# A minibinder against a Paenibacillus DUF3024 protein

The binder covers a surface of helices, strands and loops on a DUF3024 domain-containing protein from an unclassified Paenibacillus. Nonpolar side chains, including methionine, isoleucine and tryptophan, lie there among acidic and basic ones.

Target sequence: MAAIERDEFSRYRIGRLLDGYIQLKVPGSMRRDIRLAYCWEENGLTLSELRPALPESGWHSKDIVHFRLNNGKWAVCMKRKGAWSEVPMIPLHGDFEHQLEQVELDRHGLFWGE

The starting binder, 74 residues long: QDLVILVFFNPRNRRLRRQIRRLRRKLERAGFEVRQGRDSLRIRAPEGSRREVNRLILRTLRFPIRVEIEPARR

Backbone model:
């Protein structure tokens, strides 16, 4: 019970961090045209860009980055040839917020530099 | 109908200034009229291109920025 609650608390804390990041990244005036969302997966989470699926309702998603949790450390991954591959220029790090900062800085244009 | 998309940024942030130059080049290559002020970028675009412009803004600039969208006046 305590281990599950700690895992749920950590996921809740990371979710609040991502909500704040998304609020800053996507100004309110842009939100009907483009959004960011995240989804928890078995061993991490994926941040995606959403755009309207016009003329249909709903949203199309494009994956931006995957954060993989390996033995208490976060890897930052990008999609290469249809699969998530760790970015070698971003070392593993135990602090998720540090890794999110690396993605926002995007020194090599891998995530936001299309 | 045309829109004006205004991007406000901190001119003292040199990384953001570099990103604004990159964004301006992308927008001009895409055919949009762009005027740059000291702390702002003014983008004129058709309503149908609004989403494309906003995607370029999101993917080129890092926060903090402010974006306002208004109808163009003739």
């Amino acid at each position: 019970m305590a281990a599950i609650e700690r895992d749920e608390f950590s996921r809740y804390r990371i979710g609040r961090l991502l909500d704040g990041y998304i609020q800053l990244k996507v100004p309110g005036s842009m939100r009907r045209d483009i959004r960011l969302a995240y989804c928890w997966e078995e061993n991490g989470l994926t941040l995606s860009e959403l755009r309207p699926a016009l003329p249909e309702s709903g949203w199309h998603s494009k994956d931006i980055v995957h954060f993989r949790l390996n033995n208490g450390k976060w890897a930052v991954c990008m999609k290469r040839k249809g699969a998530w591959s760790e970015v070698p220029m971003i070392p593993l790090h135990g602090d998720f917020e540090h890794q999110l900062e690396q993605v926002e800085l995007d020194r090599h244009g891998l995530f936001w530099g299309e | 109908q045309d829109l004006v998309i205004l991007v406000f940024f901190n001119p003292r942030n040199r990384r953001l200034r570099r990103q604004i130059r990159r964004l301006r080049r992308k927008l001009e290559r895409a055919g949009f009229e762009v005027r740059q002020g000291r702390d702002s970028l003014r983008i004129r675009a058709p309503e149908g291109s609004r989403r494309e412009v906003n995607r370029l803004i999101l993917r080129t600039l890092r926060f903090p920025i402010r974006v306002e969208i208004e109808p163009a006046r003739r």

Each design makes one or more swaps in the incumbent, the best binder so far, and is compared with it. All structures and outcomes here express how a computer prediction sees the interface, and none is a laboratory measurement.

## The target-facing side of helix 2

What does R59->M do in the binder's second helix? The design ranks worse. R59 forms a salt bridge with target E49, though it also lies near the like charge of target K62. With methionine, the prediction cannot place the binder reliably. Losing the polar partner for E49 plausibly costs more than relieving the repulsion saves.

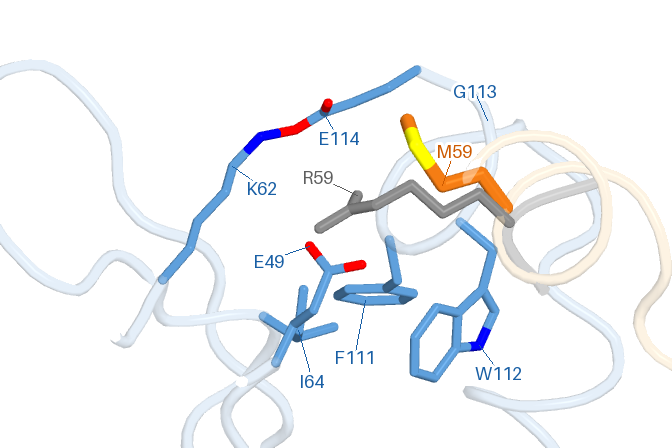
R59->M is overlaid on the earlier pose near target E49, K62 and W112, with the old side chain gray, the new one orange and target residues blue. Each close-up shows one of several predicted models, with close polar atoms joined by dashes; the text goes by what most predictions agree on, which may be fewer bonds.

How does L58->E fare next door? It comes out behind in the prediction. L58 nestles against target K25, V26, M30, I34 and W112, with a backbone hydrogen bond to K25. The glutamate version has no dependable pose, probably because a carboxylate is costly to bury in such nonpolar surroundings.

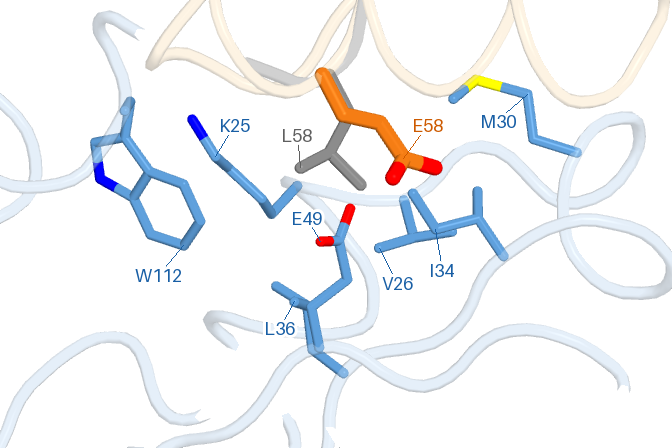
L58->E is overlaid on the earlier pose among target K25, V26, M30, I34 and W112.

What about R55->V, one turn earlier? This swap is predicted to be neutral, so the starting binder remains the incumbent. The arginine rests against target I34, whereas valine touches target R51, and binder R59 now lies near that same positive residue. One packing contact seems to substitute for another.

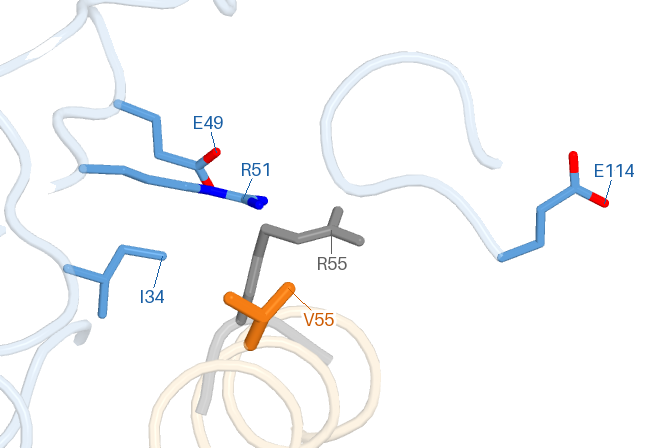
R55->V appears with target I34, E49 and R51.

And R59->Y? The design ranks better and becomes the incumbent. Tyrosine replaces the salt bridge to target E49 with a hydrogen bond, lies against E49 and target W112, and puts no charge beside target K62. Binder R55 gains a salt bridge to E49. The likely advantage over methionine is that tyrosine offers both a ring for packing and a hydroxyl for the acid.

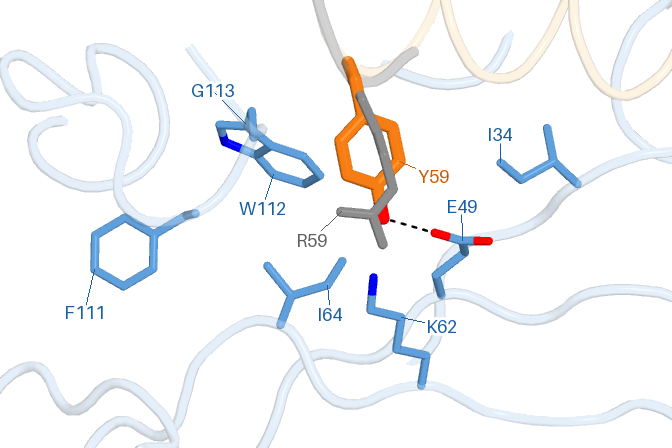
R59->Y appears with target E49, K62 and W112.

## Around target D33, I34 and E49

What happens when R22->N in helix 1 accompanies R55->N? The pair is predicted to be severely damaging. R22 only grazes target E114, while R55 now leans on target I34 and forms a salt bridge with E49, near the positive K62. With both asparagines, no reliable pose emerges. R55 is a reasonable suspect, since it lacks that bridge in the background where valine is tolerated, but neither swap is isolated.

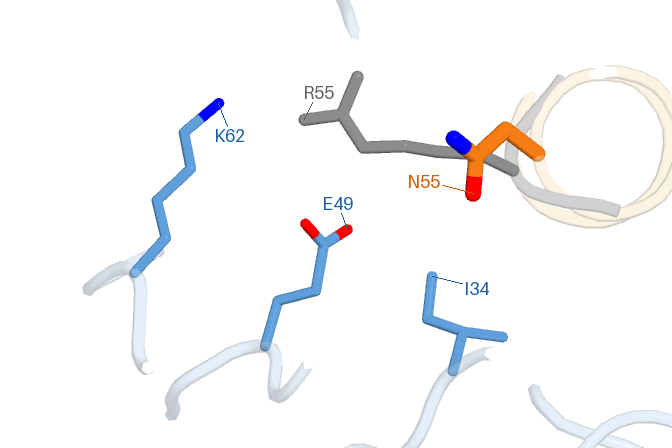
R55->N appears with target I34, E49 and K62.

How does the prediction treat R51->K, early in helix 2? The design ranks worse. Lysine touches target D33 just as arginine does, although binder R55 stops packing against target E49. The charge and local contact are preserved, so the contacts at position 51 do not explain the drop.

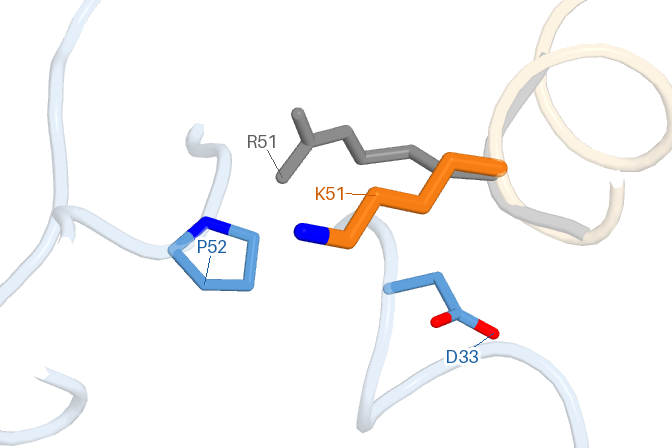
R51->K appears with target D33 and P52.

What follows from N54->A, a turn further along? It is predicted to be beneficial and is carried forward. Asparagine touches target M30 and hydrogen-bonds to target D33. Alanine gives up that bond but stays against M30, and binder I57 now reaches the methionine too. A small, helix-favoring side chain may let the helix settle more snugly over this nonpolar spot.

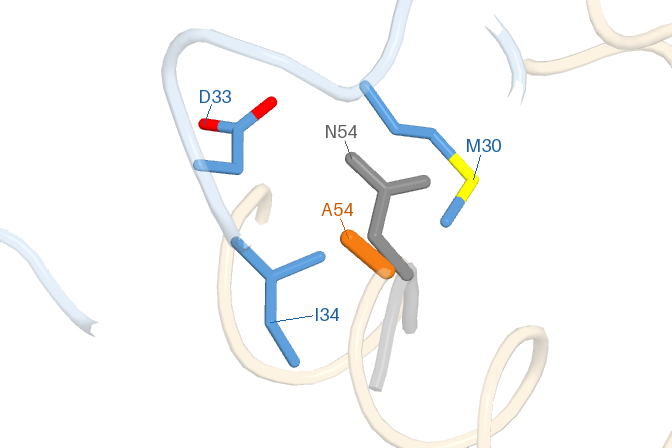
N54->A appears with target M30, D33 and I34.

Where does L58->V leave the design? It comes out ahead in the prediction, and valine joins the incumbent. Leucine at this stage contacts target K25, I34 and L36. Valine contacts K25, V26 and I34 and restores the backbone hydrogen bond to K25. Binder Y59 also reaches target I34, binder K26 hydrogen-bonds to the backbone of target E114, and binder R55 is no longer near target K62. Valine may allow a closer approach while keeping the site nonpolar.

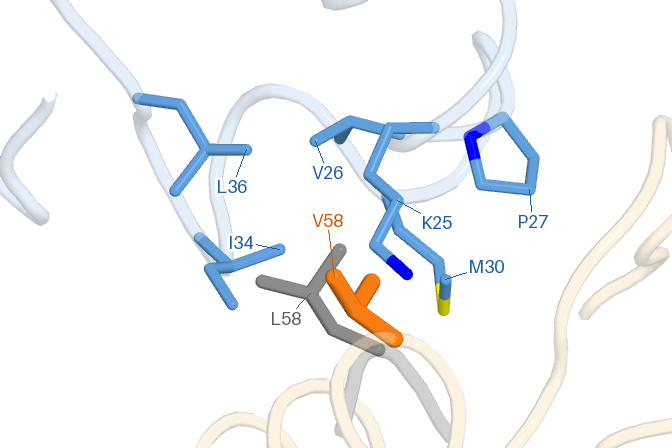
L58->V appears with target K25, V26, I34 and L36.

What if E33->R in strand 2 is combined with Y59->R? The combination ranks worse. Binder position 33 has no lasting target contact in either form. R59 forms a salt bridge with target E49 and still touches W112, but lacks tyrosine's contact with I34. Both R59 and binder R55 now sit near target K62. These changes point toward position 59, though this pair alone cannot assign the blame.

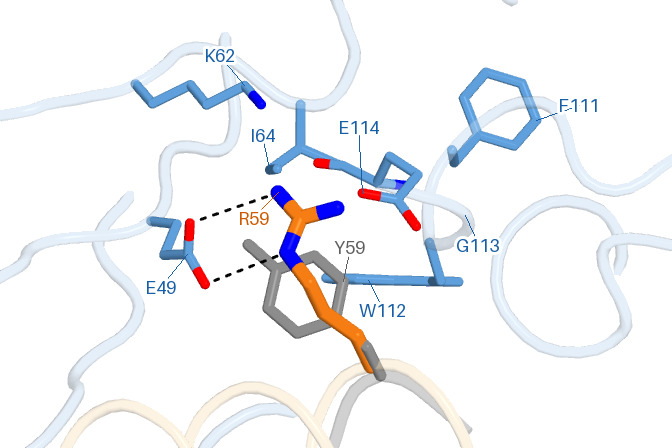
Y59->R appears with target E49, K62 and W112.

What does Y59->R do alone? It is predicted to be deleterious, so tyrosine stays. Arginine bridges to target E49 and hydrogen-bonds to the backbone of target F111 and E114, yet again lies near K62, and binder K26 loses its bond to E114. This swap is enough to lower the rank without E33->R. The new polar bonds apparently do not compensate for replacing a neutral ring with a charge beside a lysine.

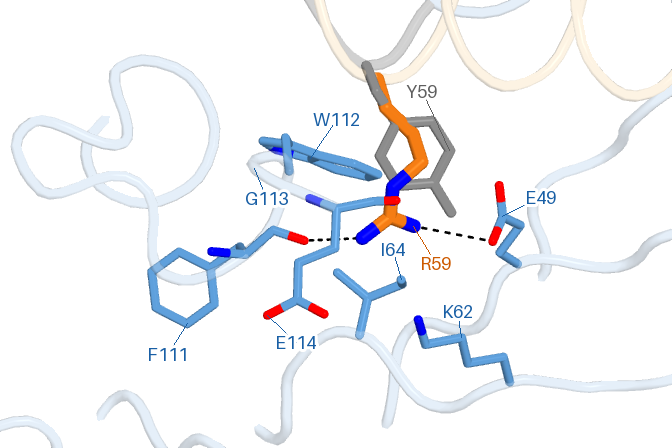
Y59->R appears with target E49, K62, F111, W112 and E114.

## The rim and center of the interface

What is the effect of E68->D in strand 4? It is predicted to be tolerated, with no clear gain, and the incumbent stands. Either acid only brushes target S29, so shortening the side chain probably changes little.

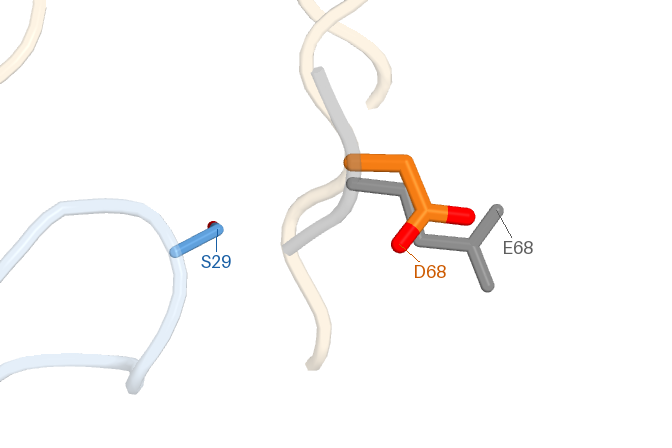
E68->D appears with target S29.

How do R50->N and V58->Q, both in helix 2, perform together? The design ranks far worse. R50 forms a salt bridge with target D33, and V58 fits against target K25 and I34. After both swaps, the binder's placement is uncertain. Removing a charge pair and putting an amide into a nonpolar site could each hurt, and their shares cannot be separated.

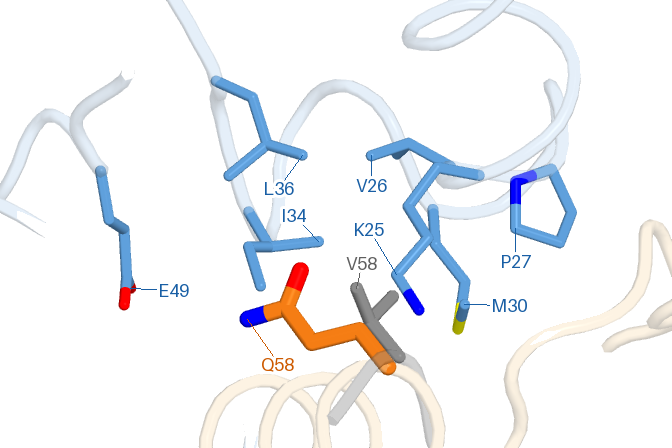
V58->Q is overlaid on the earlier pose near target K25, V26 and I34.

What comes of R24->K in helix 1 with R51->P in helix 2? The pair is predicted to be advantageous, and both enter the incumbent. Position 24 makes no steady target contact before or after. Binder R51 touches target D33 and P52, while proline keeps only P52. Binder R50 gains a hydrogen bond to the backbone of target S29, although other contacts lapse, including the bridge from binder R55 to target E49. Proline can suit the first turn of a helix and may help position R50, but neither swap is tested alone.

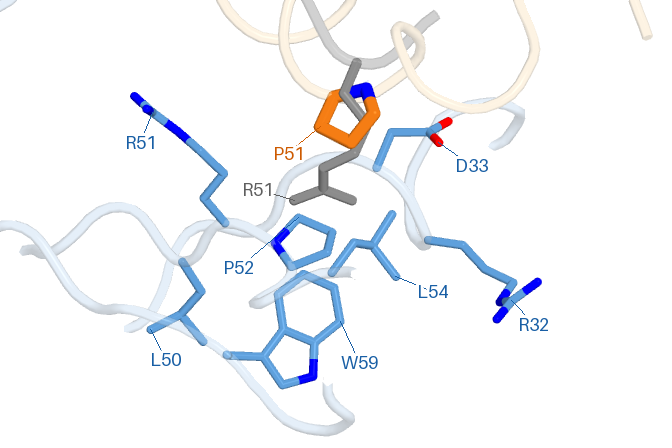
R51->P appears with target D33, P52 and L54.

What about N10->D in a loop plus A30->L in helix 1? The design ranks about the same, and neither swap is kept. Neither position holds a steady target contact in either form. Elsewhere, binder R55 regains its bridge to target E49, while binder R50 and F63 lose hydrogen bonds to target S29 and E104, respectively. These shifts may roughly cancel.

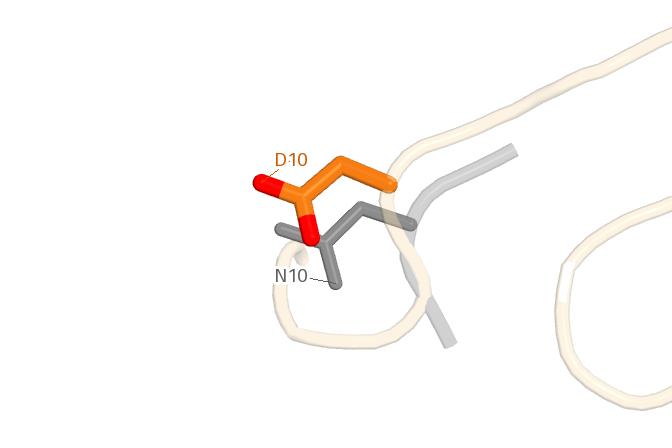
N10->D is shown with no target residue near enough to draw.

How does K26->L in helix 1 fare alongside R50->A? The design comes out far behind in the prediction. Leucine loses the lysine's contact with target E114. Alanine only skims target D33, giving up arginine's salt bridge there and its hydrogen bond to target S29. Binder F63 also loses its packing against target Y21 and L24. Both designs that replace R50 fall sharply, which suggests an anchoring role, although each carries a second swap.

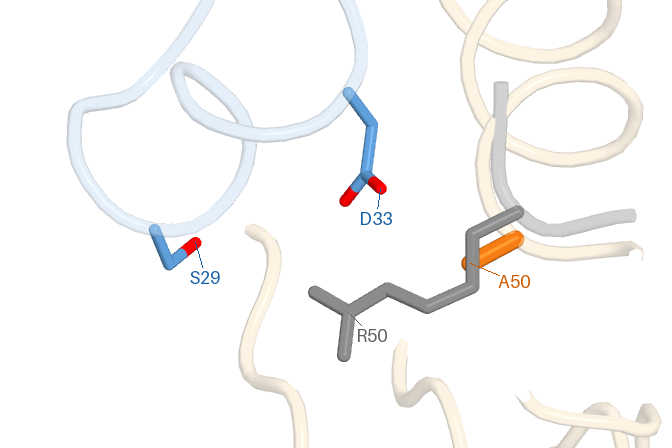
R50->A appears with target S29 and D33.

What does V58->E do to the incumbent? It is predicted to be strongly deleterious. Valine sits against target K25 and I34, with a backbone hydrogen bond to K25, whereas glutamate leaves no trustworthy pose. As with L58->E, the nearby lysine apparently cannot offset the cost of burying an acid.

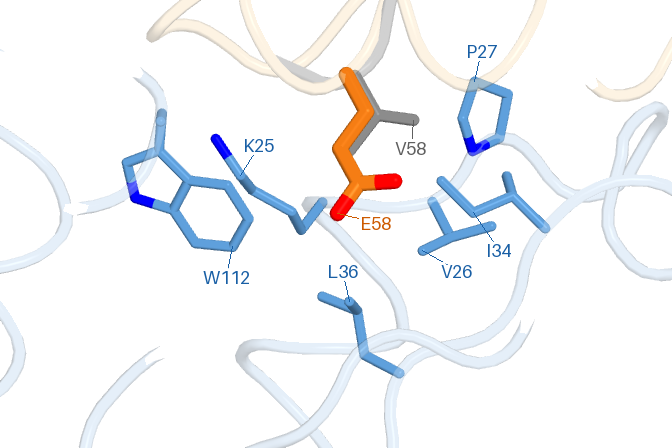
V58->E is overlaid on the earlier pose near target K25, V26, I34 and W112.

## The whole interface

The best design overall carries R24->K, R51->P, N54->A, L58->V and R59->Y. It ranks far better than the starting binder, and its interface is predicted with confidence.

Final sequence: QDLVILVFFNPRNRRLRRQIRRLKRKLERAGFEVRQGRDSLRIRAPEGSRPEVARLIVYTLRFPIRVEIEPARR

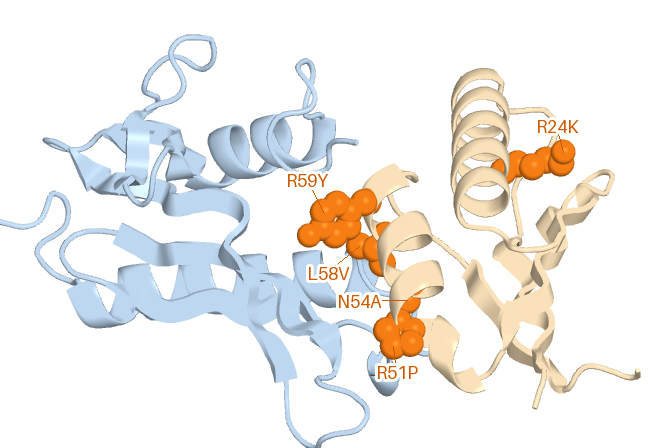
The final complex shows the target in pale blue, the binder in pale orange and side chains that differ from the start as orange spheres.

The predictions favor a helix 2 that presents compact nonpolar side chains to the target: alanine at 54 against M30 and I34, and valine at 58 against K25 and I34. Binder I57 helps cover M30. At 59 they prefer tyrosine to arginine or methionine, probably because it both packs against target W112 and hydrogen-bonds to E49 without bringing a charge near K62.

Early in that helix, they favor keeping arginine at 50 opposite target D33 and placing proline at 51 against target P52, though both inferences rest on paired swaps. The modelled interface also uses binder R62 and F63 around target E104, binder I65, V67 and I69 along the target loop from P27 to M30, and binder R22 and K26 at target E114. None of these is varied alone, so their preferences remain open.

The predictions argue against an acid at 58 or lysine at 51. Less directly, they discourage a polar amide at 58 and the loss of arginine at 50. They favor a side chain that fits its surroundings over one that simply adds polar bonds.